Designing a minibinder against a DUF86 domain-containing protein

A tyrosine on one helix stands out at this site on the target, a DUF86 domain-containing protein from Gammaproteobacteria. All structures and binding outcomes here are computed, not measured.

Target sequence: MPDSYYLSAIRLNAKTYQSELNELHDILAQRNLSTFEYRAAERALQVSIETAIGVAKHWAKSLSGMSPSEAYQAFEVISQHQHLNLEQLTNWRKVIGLRNALVHDYLNIDPNIVRSIIAQNYYQQIFDFITQGTRALESV

Starting binder: NPSVFNSMDDIAIYLEASDLIRRQRRDGSVSDEIYSLARQLRDAAKSRDKERFQEVKRRLKEALRRQ

Replacements are always in the 67-residue binder, and residues numbered above 67 belong to the target. Each design is built on, and compared with, the best design so far, initially the starting binder.

1. Does N1S+F5H make the binder stickier, given that Asn1 hydrogen-bonds to Ser116 and Phe5 rests against Asp110, Asn112 and Ile113? No, it is predicted to be far less sticky. Ser1 makes no lasting contact, while His5 keeps Asn112 and Ile113 and hydrogen-bonds to Asp110. The binder shifts and loses two backbone hydrogen bonds to Tyr122, which may explain the drop.

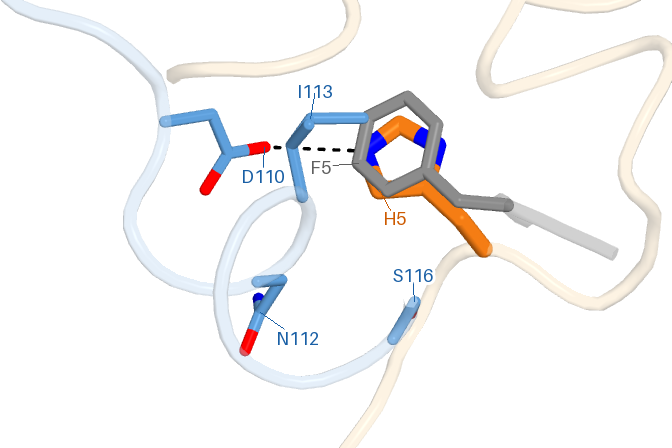
F5H, with the old side chain gray, the new one orange, and target Asp110, Asn112, Ile113 and Ser116 blue. In every panel, a dashed line is a polar contact in that particular model; the text follows the consensus of the predictions, so the two can differ.

2. Does S3P+N6D+A12Q compromise binding, when Ser3 meets Asn112 and Ser116, the Asn6 backbone bonds to Tyr122, and Ala12 lies against Lys94? Yes, predicted binding is severely compromised. The binder cannot be placed reliably, so there are no new contacts to explain why.

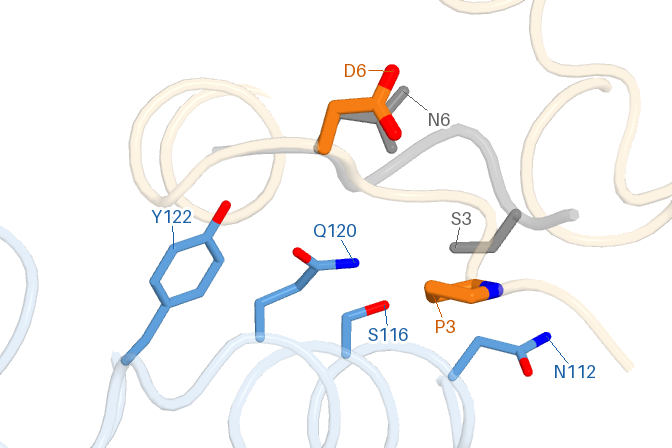
S3P+N6D beside target Asn112, Ser116, Gln120 and Tyr122.

3. How does N1Q+R22S affect complex formation, with Asn1 bonded to Ser116 and Arg22 grazing Asp105? Complex formation is predicted to be disfavoured. Neither new residue holds a contact, so losing these peripheral polar interactions is a plausible cause.

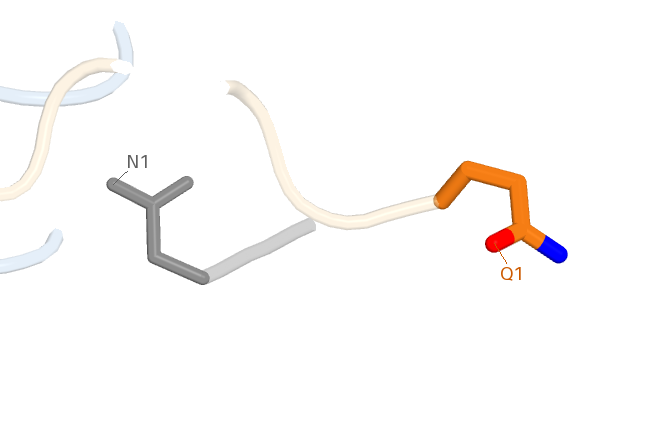
N1Q, with the old binder laid onto the new pose and no target residue near enough to draw.

4. How does F5E+A12G rank, given that Phe5 lies against Asp110, Asn112 and Ile113, and Ala12 against Lys94? It ranks far below the best design so far in predicted binding. The binder moves, Glu5 has no stable partner, and Gly12 only brushes Lys94. Glutamate may be unwelcome near acidic Asp110, and glycine may loosen the binder's first helix.

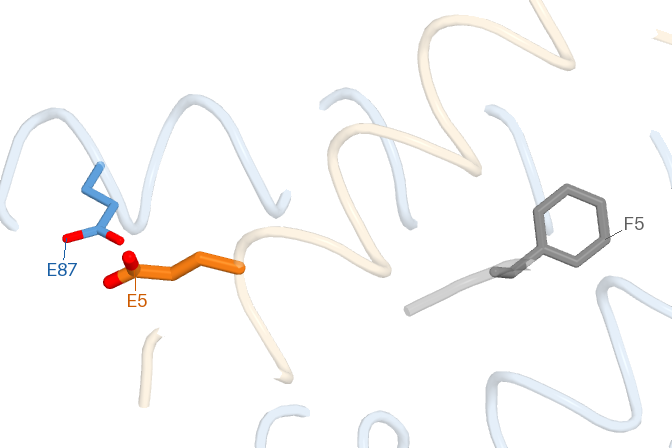
F5E and target Glu87, with the old binder laid onto the new pose.

5. Would ordering N6L+M8W give a better binder, when the Asn6 backbone bonds to Tyr122 and Met8, in the first helix, touches Lys94 and Tyr122? Yes, a better binder is predicted. In a shifted pose, Trp8 lies against Asn91, Lys94, Val95 and Tyr122, hydrogen-bonding to Asn91 and, through its backbone, to Tyr122. The Leu6 backbone bonds to Ser116 and Gln120, and Phe5 moves onto Arg115, Ser116 and Ala119. The broad indole probably covers this patch better than methionine, although either replacement could contribute. Both are carried forward.

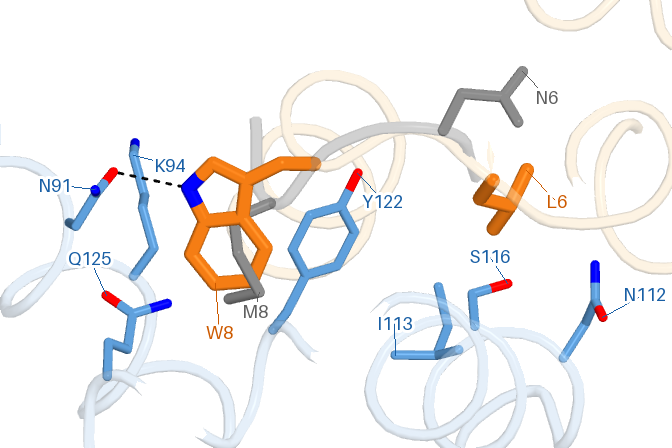
N6L+M8W among target residues including Asn91, Lys94, Ser116 and Tyr122.

6. What does V4T+R48Y mean for binding, where Val4 skims Asn112 and Arg48, in a loop, forms a salt bridge with Asp110 close to like-charged Arg115? Predicted binding is reduced. The Thr4 backbone bonds to Asn112, and Tyr48 leans on the same residue. The lost salt bridge seems to outweigh any relief from repulsion.

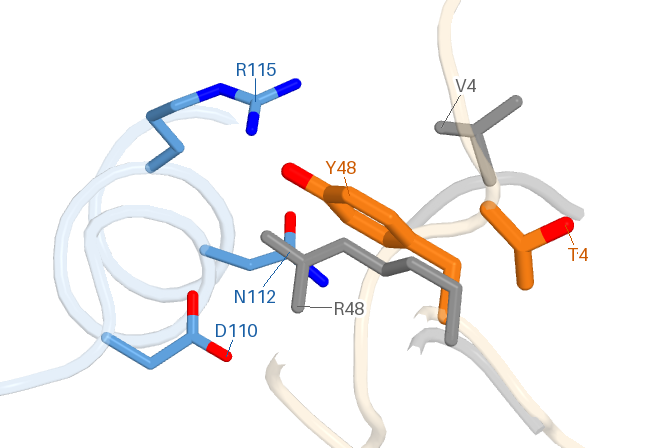
V4T+R48Y near target Asp110, Asn112 and Arg115.

7. Does S3N+W8M+R25E make the binder stickier, with Ser3 free, Trp8 spanning Asn91, Lys94, Val95 and Tyr122, and Arg25 just reaching Leu107? No, it is modelled as less sticky. Asn3 hydrogen-bonds to the target's Asn32, but Met8 keeps only Tyr122 and Glu25 finds no partner. Reduced coverage at position 8 is a likely contributor.

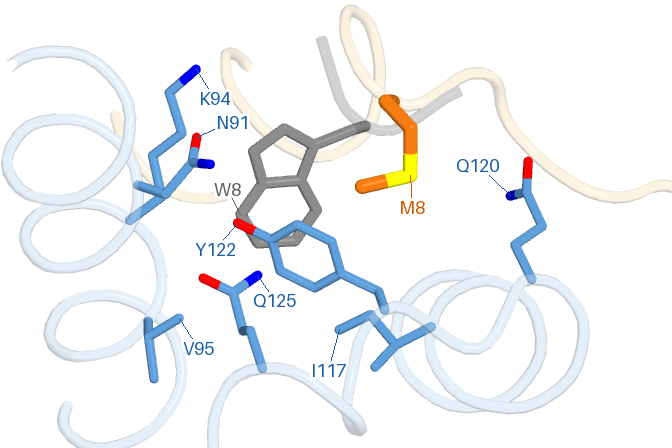
W8M with target residues including Asn91, Val95 and Tyr122.

8. Does S3N+W8M alone compromise binding, replacing the unengaged Ser3 and the tryptophan between Asn91 and Tyr122? Yes, binding is expected to suffer. Met8 again touches only Tyr122. Since position 3 has no lasting contact before or after, losing the indole is the likelier cause.

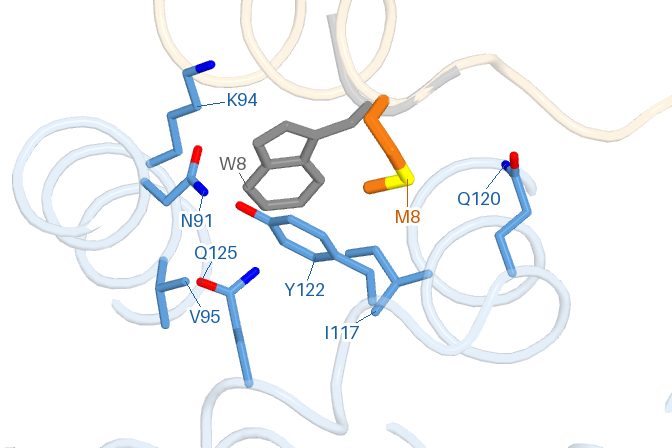
W8M beside target residues including Lys94, Gln120 and Tyr122.

9. What happens to complex formation with V4A+L6G+S18H, given that Val4 and Ser18 lightly touch Asn112 and Asp105, respectively, and the Leu6 backbone bonds to Ser116 and Gln120? It is predicted to be strongly disfavoured. His18 gains hydrogen bonds to Asp105 and the Asn108 backbone, but Ala4 disengages and Gly6 merely grazes Gln120 and Tyr122. Glycine may leave the loop too flexible to hold its backbone bonds.

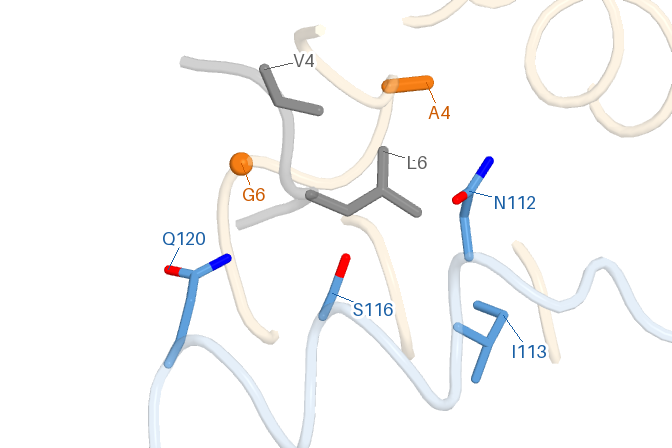
V4A+L6G near target Asn112, Ile113, Ser116 and Gln120.

10. Where does A12D+E16D rank, when Ala12 rests against Lys94 and Glu16 forms a salt bridge with it? Its predicted binding falls below the best design so far. Both aspartates pair with Arg93, and Asp12 still touches Lys94. The new pairs may not repay the lost Lys94 bridge and aspartate's poor fit in a helix.

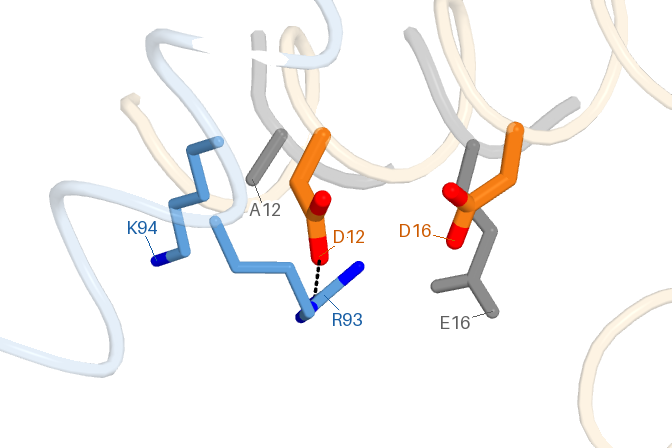
A12D+E16D with target Arg93 and Lys94.

11. Would W8M+E62A be a better binder to order, given that Trp8 bridges Asn91 and Tyr122 while Glu62, in the third helix, holds no target contact? No, it is predicted to be far worse. The pose shifts, Met8 touches only Lys94 and Tyr122, and Ala62 stays unengaged. Losing the indole probably matters, but the contacts do not explain why the drop exceeds that of design 8.

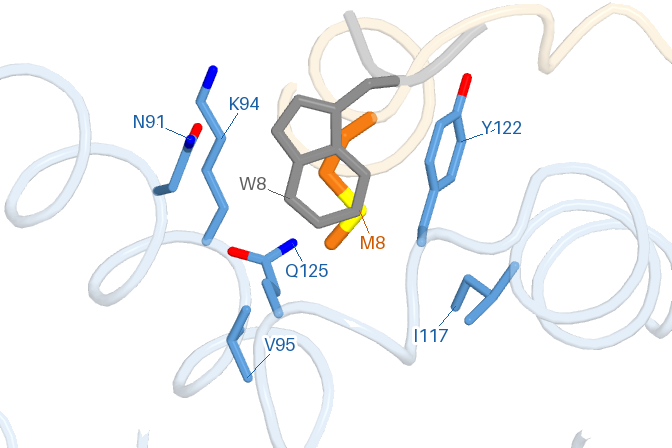
W8M near target residues including Asn91, Lys94 and Tyr122.

12. What is the binding consequence of W8M+R42F, where Trp8 covers its usual patch and Arg42, in the second helix, pairs with Asp105, touches Leu107 and bonds to the Asn108 backbone? Computed binding is greatly reduced. Met8 retains Lys94 and Tyr122, while Phe42 holds nothing. Phenylalanine cannot supply arginine's charge or hydrogen bonds, which plausibly compounds the loss of tryptophan.

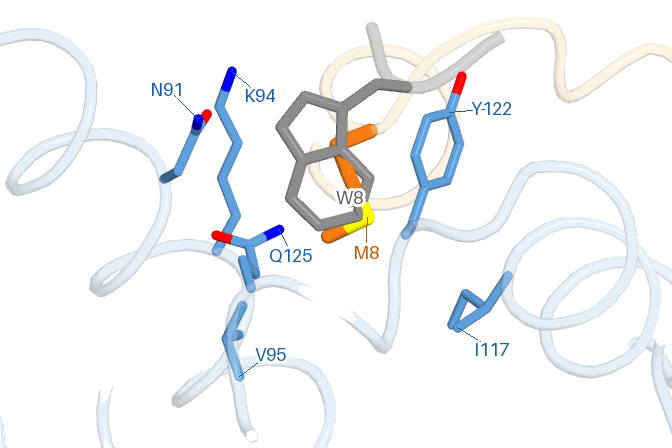
W8M among target residues including Val95, Ile117 and Tyr122.

13. Is the binder stickier with Y14E+R25F, when Tyr14 lies against Asp110 and Ile113 and bonds to the Asp110 backbone, and Arg25 skims Leu107? No, it is predicted to be less sticky. The binder shifts and Phe25 finds no partner. Glu14 keeps Ile113 but loses the hydrogen bond and brings negative charge near Asp110, suggesting repulsion.

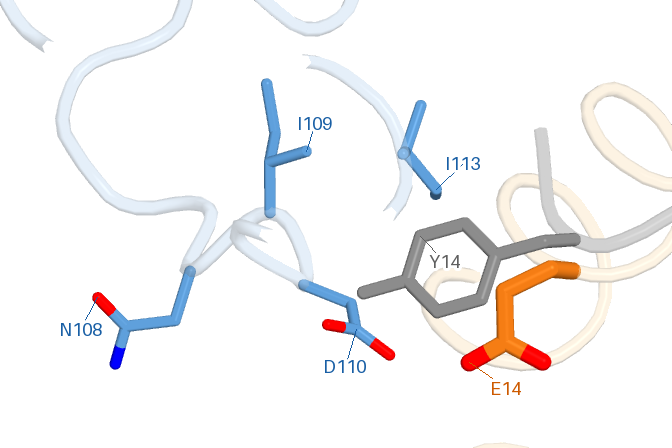
Y14E beside target Asn108, Ile109, Asp110 and Ile113.

14. Does F5E+W8M+R22K compromise binding, with Phe5 against Arg115, Ser116, Ala119 and Gln120, Trp8 between Asn91 and Tyr122, and Arg22 brushing Asn100 and His104? Yes, modelled binding is badly compromised. Lys22 pairs with Asp105, but Glu5 keeps only Gln120, and Met8 only Lys94 and Tyr122. Tyr14 and Arg42 also lose hydrogen bonds. Removing both aromatic side chains probably sacrifices too much packing.

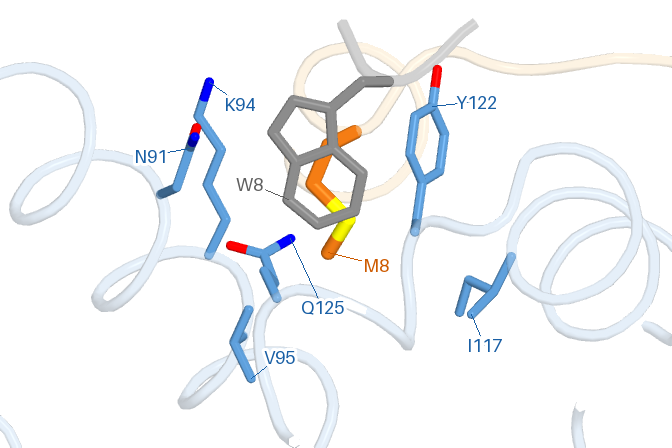
W8M with target residues including Asn91, Tyr122 and Gln125.

15. How does V4I+L15V+A45L affect complex formation, given that Val4 grazes Asn112, Leu15 rests on Leu98, and Ala45 just reaches Asp110? Complex formation is predicted to be favoured. Ile4 meets Arg115 and bonds through its backbone to Ser116, Val15 nestles against Gly97, Leu98 and Ala101, and Leu45 reaches from the second helix onto Asp110 and Ile113. Leu6 also settles against Asn112, Ile113 and Ser116. A closer nonpolar fit is the likely reason, though no single replacement can take the credit. All three are carried forward.

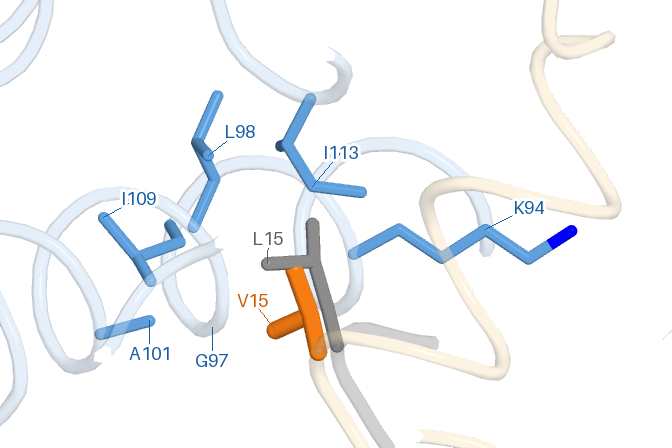
L15V among target residues including Gly97, Leu98 and Ala101.

16. How does N1S+F5E+R22K rank, when Asn1 brushes the target's Asn32, Phe5 touches Ala119 and Gln120, and Arg22 lies against His104 and pairs with Asp105? Its predicted binding is about level with the best design so far, which is retained. Ser1 is free, Glu5 keeps Gln120, and Lys22 only skims His104 and Leu107. With Ile4 and Leu6 holding the loop and Trp8 present, these positions may matter less than before.

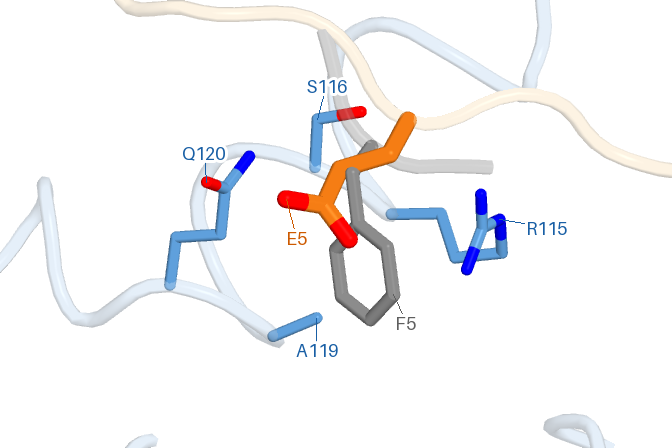
F5E near target Arg115, Ser116, Ala119 and Gln120.

The best overall is design 15, which carries V4I+N6L+M8W+L15V+A45L. It is predicted to bind far better than the starting binder, and its interface is modelled with confidence.

Final sequence: NPSIFLSWDDIAIYVEASDLIRRQRRDGSVSDEIYSLARQLRDALKSRDKERFQEVKRRLKEALRRQ

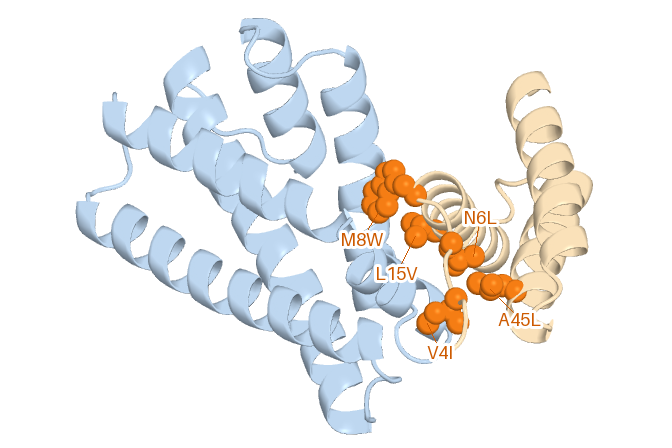
The final complex, with the target pale blue, the binder pale orange, and side chains that differ from the start as orange spheres.

What does this target want from a binder? The predictions favour a large aromatic side chain at position 8, where tryptophan covers Val95 and Tyr122 and hydrogen-bonds to Asn91. Every return to methionine fares worse, though always alongside other replacements. They also favour aliphatic packing, supplied jointly by Ile4 and Leu6 in the loop, Ile11 and Leu45 against Ile113, and Val15 against Gly97, Leu98 and Ala101, with small Ala12 beside Lys94. Polar contacts complete the interface: Tyr14 and Arg42 bond to the target backbone, and Arg48 pairs with Asp110.

Because the replacements come in groups, the cautions are inferences. The predictions argue against glycine at positions 6 and 12, paired aspartates at 12 and 16, acidic side chains near Asp110, and aromatic substitutes for Arg42 or Arg48. Positions 1, 5 and 22 appear more tolerant once the surrounding packing is in place.